Q: The target is a DUF2922 domain-containing protein from Domibacillus: MAKTLQLQFNTSEGGSASVTIDAPLEPVNAVTVQQAMDAIIASGVFISTTGSFISANKASLIDREVTEIL

The starting binder is a nanobody, numbered sequentially along its chain: QVQLQQSGGGLVQAGGSLRLSCAASGRISDNAIDGWFRQAPGKEREFVGGIGRKRDIATYADSVRGRFTISRDDAKATVYLQMNSLKPEDTAVYYCATFEFDRDGDSFTLYPIWGQGTQVTVSS

Co-folded model of the target and the binder:
Amino acid sequence: MAKTLQLQFNTSEGGSASVTIDAPLEPVNAVTVQQAMDAIIASGVFISTTGSFISANKASLIDREVTEIL
Amino acid sequence: QVQLQQSGGGLVQAGGSLRLSCAASGRISDNAIDGWFRQAPGKEREFVGGIGRKRDIATYADSVRGRFTISRDDAKATVYLQMNSLKPEDTAVYYCATFEFDRDGDSFTLYPIWGQGTQVTVSS
């Protein structure tokens, strides 16, 4: 089952933004994730409604299941 | 459909240099991040370095900082990894990747395009 990696950032005007990767390469390693988040910040390509990304807040590996009942 | 074609690997003596290339078949977006990764036998794929297309600011793993340099030639749609002062522990398959994104408000979804991999072998 493919998982989703969600990366959350603090933004320059005091908000937050998220970057999501579907089906991330596993295993998901904290050191590699921190490096990726630092590269995302340095890249400057992500501009949120509350400004640029300034720091990493958290990273979550999400494993979602949906069971159709009706 | 955009594809990434890698070239430039091979066998080299410790202390030597190699330059890897990663050419995109049709990519012209300014809103992407290019990255280099490597995977040694029996190890996890690790980040080597990355560069955003809007800024010429590259980020490197500590293990390669000062020895490796990422550059980009926008006219050729090509990203380079210049590897100097190579060590046997740099032996790995090197992968380039380009990460584009879709934006929905303050949520961004990345999707990668990976190169095919290039073997680099550094002999002692």

A: Every structure and outcome here comes from prediction, not measurement.

Q: Could mutating the binder's arginine 103 to tyrosine and phenylalanine 108 to tyrosine give it a tighter hold?

A: No, the predicted hold is looser. Tyr108 still sits against target Val19, Phe46 and Phe53 and adds a hydrogen bond to the target's Ile47 backbone, while Tyr103 loses arginine's bond to that residue. The starting design stays.

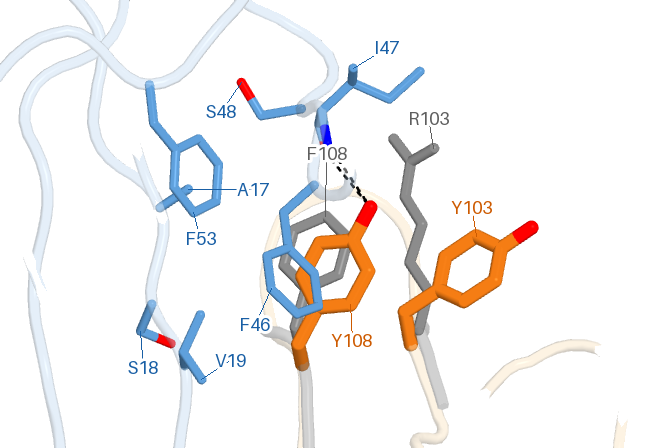
Arginine 103 to tyrosine and phenylalanine 108 to tyrosine, with old side chains gray, new ones orange, and target residues, including Phe46 and Ile47, blue. These views use one predicted model apiece and draw its polar contacts as dashes; the discussion ignores those that don't recur across predictions.

Q: Should I expect isoleucine 33 to histidine with arginine 103 to isoleucine to leave binding intact, or change it?

A: Expect a change, much for the worse. No reliable binding arrangement emerges. The binder's Ile33 lies against target Ile40, Ser43, Val45 and Phe46, a mostly hydrophobic patch that may suit polar histidine poorly, though either mutation could be responsible.

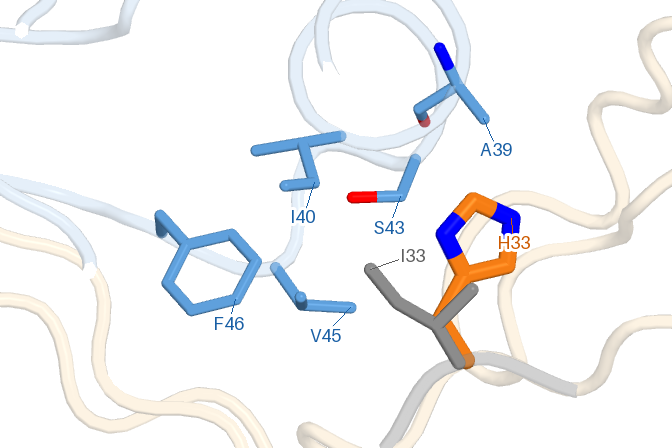
Isoleucine 33 to histidine near target Ile40, Val45 and Phe46, with the variant overlaid on the earlier pose.

Q: Would isoleucine 33 to valine with leucine 110 to proline be a gain or a loss for binding?

A: A predicted loss. The shorter Val33 only grazes the target. Proline has no backbone NH to donate, and Pro110 loses leucine's backbone hydrogen bonding with target Thr20, along with its contact with target Phe46.

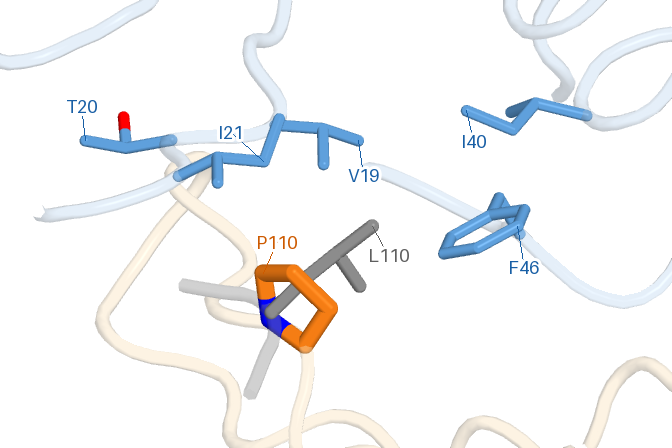
Leucine 110 to proline beside target Val19, Thr20 and Ile21.

Q: Does arginine 103 to glutamate with phenylalanine 108 to tyrosine improve complementarity?

A: No, predicted binding worsens. Again the binder's hydrogen bond to the target's Ile47 backbone passes from position 103 to Tyr108. Burying a hydroxyl may cost more than that bond repays, but the mutations are not separated.

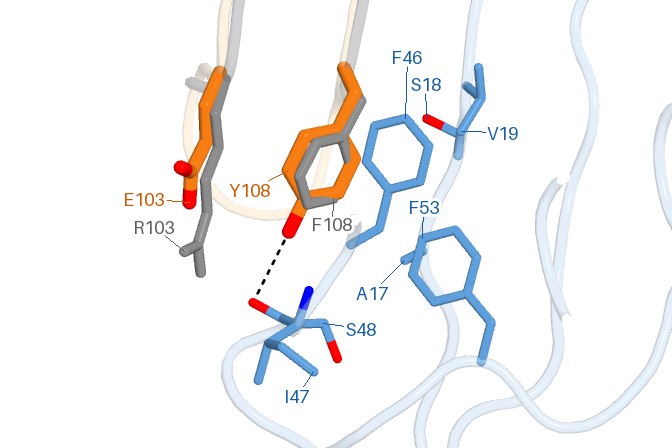
Arginine 103 to glutamate and phenylalanine 108 to tyrosine near target Phe46, Ile47 and Phe53.

Q: What verdict would you give isoleucine 33 to histidine with threonine 59 to tyrosine?

A: Unfavourable; computed binding goes down. Of the target patch that isoleucine covers, His33 keeps only Val45, and Tyr59 loses threonine's contact with target Ala39. Neither ring appears to fit as well as the branched side chain it replaces.

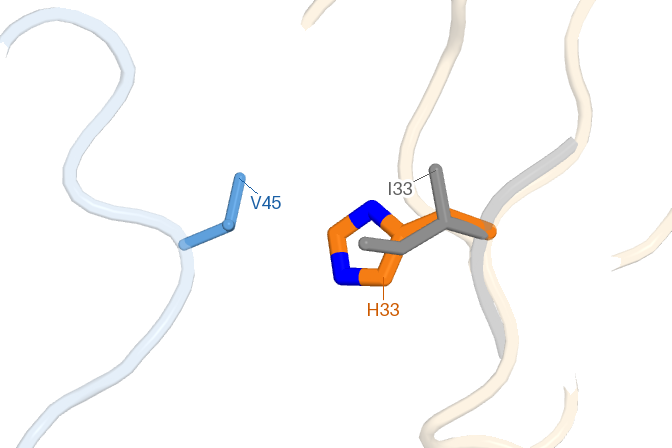
Isoleucine 33 to histidine beside target Val45, with the old binder overlaid on the new pose.

Q: Could lysine 54 to isoleucine with arginine 103 to glycine tighten the hold?

A: No, the modelled hold stays similar. Ile54, in CDR2, meets target Val45 as lysine does. Gly103 gives up the hydrogen bond to target Ile47, which suggests that bond is dispensable here. Neither mutation is kept.

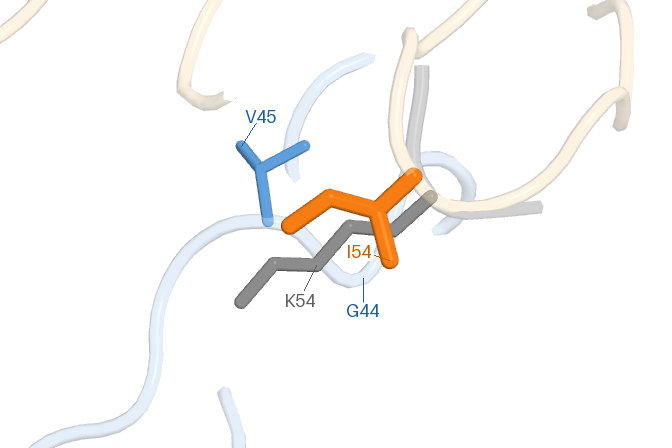
Lysine 54 to isoleucine beside target Gly44 and Val45.

Q: Should I expect alanine 32 to serine with glycine 52 to leucine to change binding?

A: Expect it to stay intact. Leu52 reaches target Val45, which Ser32 no longer brushes, while the binder's Ile33 loses target Ile40 and Ser43. Gains and losses may cancel, and the starting design remains the best so far.

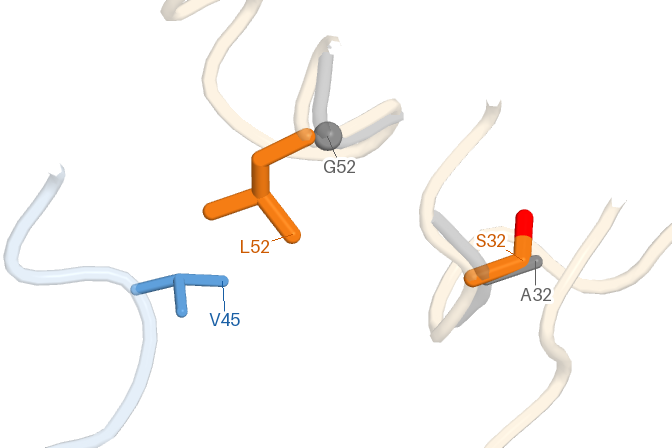
Alanine 32 to serine and glycine 52 to leucine near target Val45, with the old binder overlaid on the new pose.

Q: Would phenylalanine 101 to tryptophan with threonine 109 to serine be a gain or a loss?

A: Neither one, by prediction, so the pair is dropped. Trp101 covers target Val45 and Phe46 just as phenylalanine does. Ser109 adds a hydrogen bond to target Thr20, but the binder's Ile33 and Lys54 lose some packing.

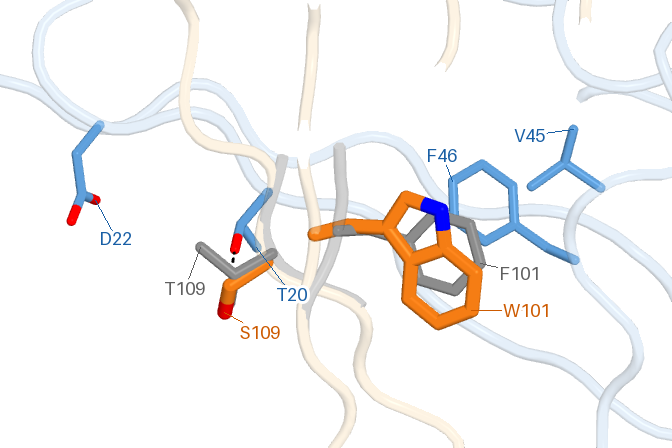
Phenylalanine 101 to tryptophan and threonine 109 to serine with target Thr20, Asp22, Val45 and Phe46.

Q: Does threonine 59 to leucine with phenylalanine 108 to valine improve complementarity?

A: No, predicted binding worsens sharply, and the binder cannot be placed with confidence. Valine is probably too small to fill the ring's space among target Val19, Phe46 and Phe53, though Leu59 may contribute too.

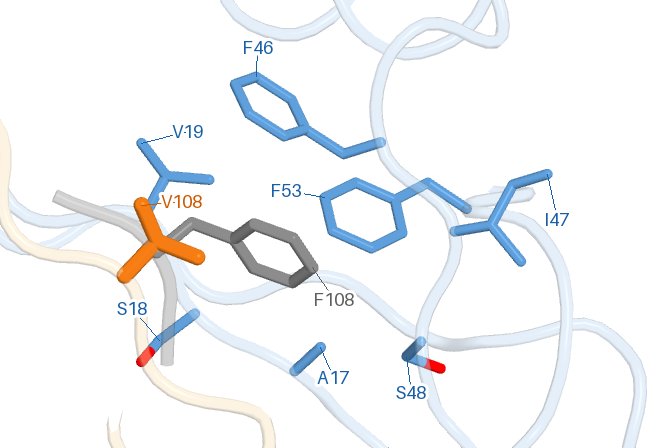
Phenylalanine 108 to valine near target Val19, Phe46 and Phe53.

Q: What is your verdict on phenylalanine 101 to tryptophan with serine 107 to glycine?

A: Favourable; predicted binding goes up, and both mutations are carried forward in the best design so far. Trp101 stays on target Val45 and Phe46, while Gly107 loses serine's hydrogen bond to target Ser18. Elsewhere, binder Phe47 gains target Thr32, and binder Pro112 gains target Ile21. A broader ring or a more flexible CDR3 may help, but neither earns the credit alone.

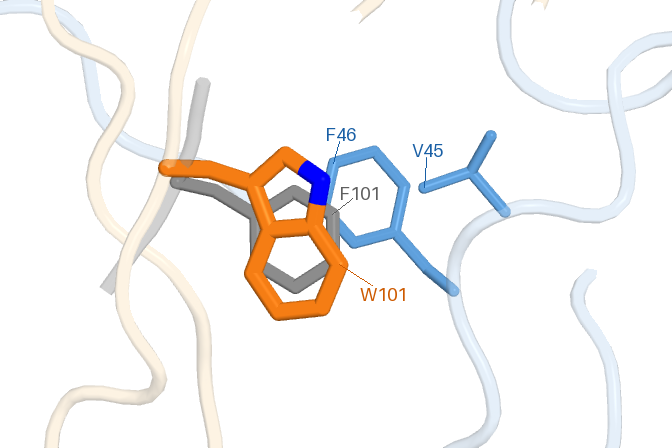
Phenylalanine 101 to tryptophan beside target Val45 and Phe46.

Q: Could aspartate 106 to tyrosine with phenylalanine 108 to leucine give this new design a tighter hold?

A: No, a far looser one is predicted, with no dependable picture of the complex. The binder's Asp106 only skims target Ala17 beforehand, so suspicion falls more on Leu108, which is hydrophobic but lacks a broad, flat ring.

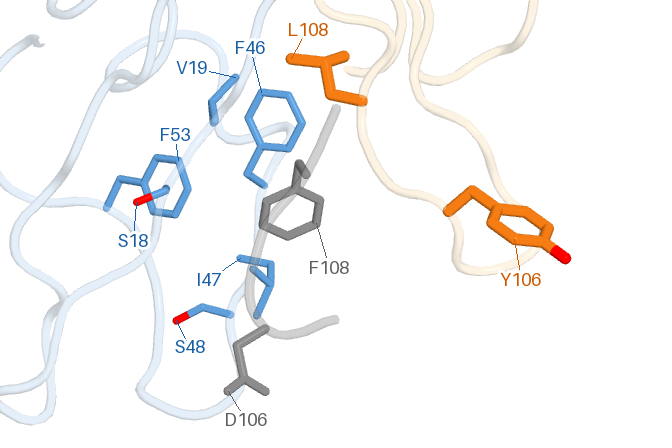
Aspartate 106 to tyrosine and phenylalanine 108 to leucine near target Ser18, Val19 and Phe46, with the variant overlaid on the earlier pose.

Q: Should I expect asparagine 31 to tyrosine with phenylalanine 108 to tryptophan to leave binding intact?

A: No, expect a change for the worse. Tyr31 makes no lasting contact. Trp108 keeps phenylalanine's partners and adds target Ile47 and Ser48, but binder Phe47 loses target Thr32 and Gln35. The bulkier ring may shift how the binder sits.

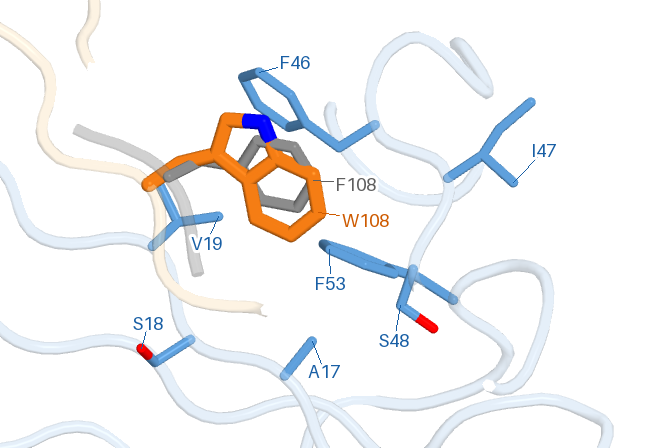
Phenylalanine 108 to tryptophan among target Val19, Phe46, Ile47, Ser48 and Phe53.

Q: Would isoleucine 57 to threonine with phenylalanine 108 to tyrosine be a gain or a loss?

A: A large predicted loss. Thr57 gives up a faint contact with target Ala42. Tyr108 bonds to the target's Ile47 backbone while binder Arg103 stops doing so, hinting at competition. These contacts do not explain the size of the drop.

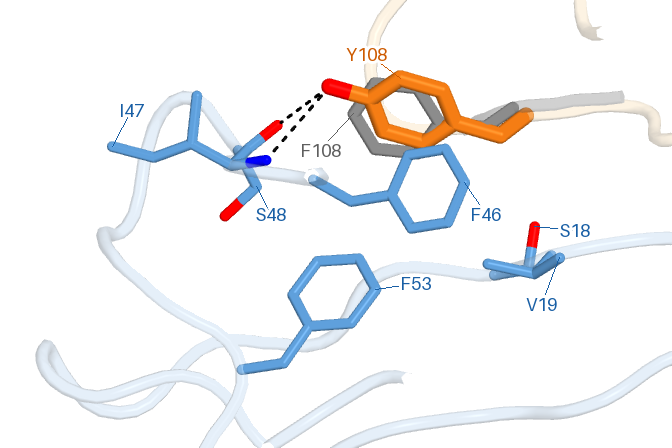
Phenylalanine 108 to tyrosine among target Val19, Phe46, Ile47 and Phe53.

Q: Does asparagine 31 to arginine with threonine 59 to tryptophan improve complementarity?

A: No, computed binding worsens. Arg31, like asparagine, only grazes target Val45. Trp59 spreads across the target helix at Ala39, Ala42 and Ser43 and bonds to the backbone of Ala39. Binder Phe47 loses target Thr32, but the contacts offer no clear explanation.

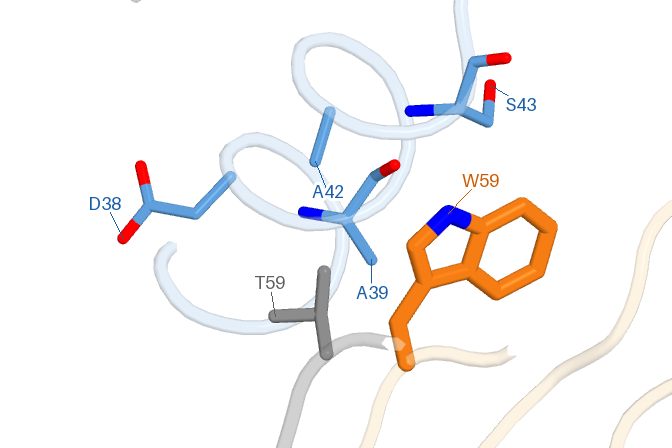
Threonine 59 to tryptophan beside target Ala39, Ala42 and Ser43.

Q: What verdict would you give isoleucine 33 to valine with phenylalanine 108 to methionine?

A: Strongly unfavourable; predicted binding falls steeply, and the binder's placement becomes uncertain. Both original residues touch target Phe46, so shortening one and swapping the other's ring for a flexible chain may undermine the same hydrophobic cluster.

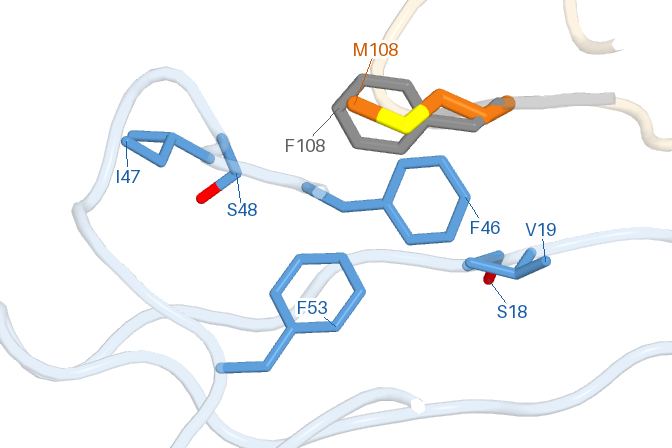
Phenylalanine 108 to methionine near target Val19, Phe46 and Phe53.

Q: Could reverting tryptophan 101 to phenylalanine, with arginine 103 to glutamate, tighten the hold?

A: No, the modelled hold is looser. Phe101 keeps target Phe46 but loses target Val45, and Glu103 cannot donate arginine's hydrogen bond to the target's Ile47 backbone. The smaller ring, the reversed charge or both could be the cause.

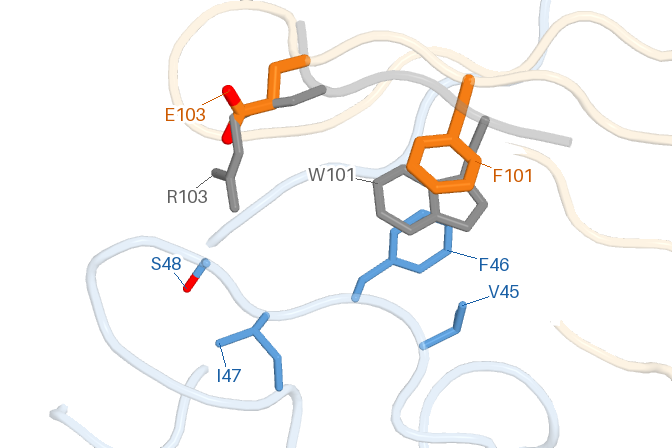
Tryptophan 101 to phenylalanine and arginine 103 to glutamate near target Val45, Phe46 and Ile47.

Q: Should I expect aspartate 56 to glycine with glycine 107 to serine to leave binding intact, or change it?

A: Expect a change for the better, making this the best design so far. Ser107 restores the hydrogen bond to target Ser18. Binder position 56 has no lasting contact either way, but nearby Thr59 gains target Ala42 and Ser43, so glycine may let CDR2 settle against the helix. Serine's share is unclear, since its removal also accompanies a predicted gain.

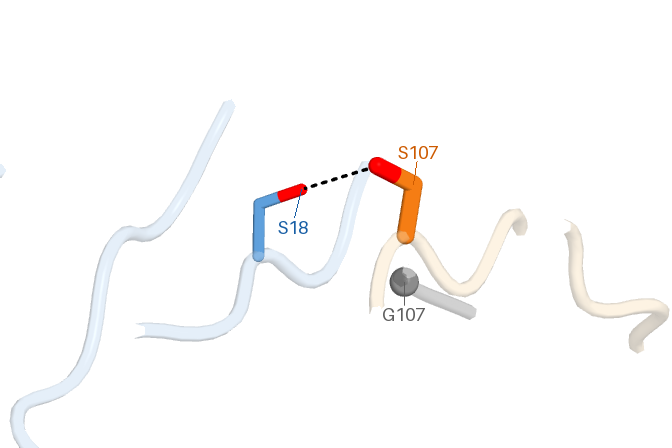
Glycine 107 to serine beside target Ser18.

Q: Would phenylalanine 108 to isoleucine with proline 112 to leucine be a gain or a loss?

A: A heavy predicted loss, with no trustworthy bound structure. Branched isoleucine probably cannot reproduce the ring's fit against target Val19, Phe46 and Phe53, and replacing binder Pro112, which rests on target Ile21, may reshape CDR3.

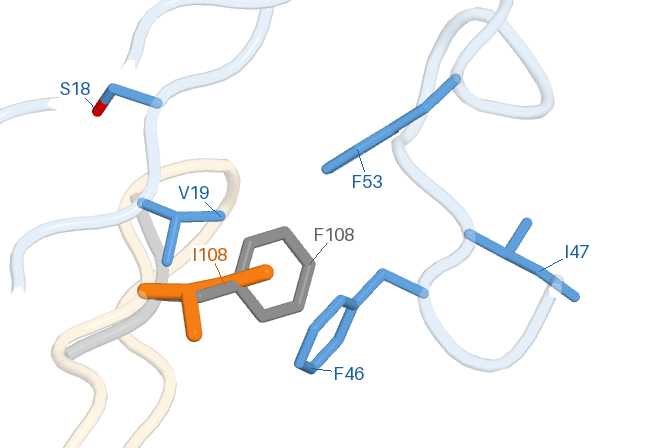
Phenylalanine 108 to isoleucine near target Val19, Phe46 and Phe53.

Q: Which design is best overall?

A: The one carrying aspartate 56 to glycine and phenylalanine 101 to tryptophan, with Ser107 restored. It is predicted to bind better than the start, with moderate confidence in its interface: QVQLQQSGGGLVQAGGSLRLSCAASGRISDNAIDGWFRQAPGKEREFVGGIGRKRGIATYADSVRGRFTISRDDAKATVYLQMNSLKPEDTAVYYCATFEWDRDGDSFTLYPIWGQGTQVTVSS

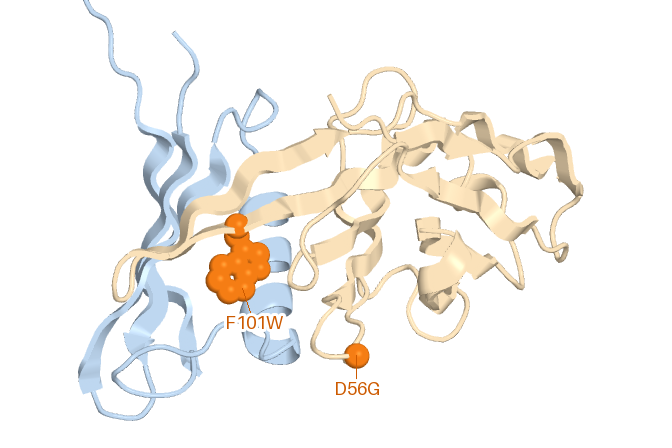
The final complex, target pale blue and binder pale orange, with the mutations to Gly56 and Trp101 marked by orange spheres.

Q: What does this target want from a binder?

A: The predictions favor a CDR3 that pairs with the target's strand, the backbones of binder Asp106, Phe108 and Leu110 bonding to target Ser18, Thr20 and Asp22. They also favor hydrophobic side chains around target Phe46, supplied by binder Ile33, Trp101, Phe108 and Leu110. The clearest preference is phenylalanine at 108: every variant replacing it fares worse, and the nonaromatic ones have no reliable placement.

In the binder's CDR2, they favor compact Thr59 against the target helix, perhaps helped by Gly56. Binder position 107 accepts serine or glycine, and Arg103's hydrogen bond seems optional. They argue against proline at 110, histidine or valine at 33, bulky residues at 59 and glutamate at 103. Because the mutations come in pairs, each of these preferences remains an inference.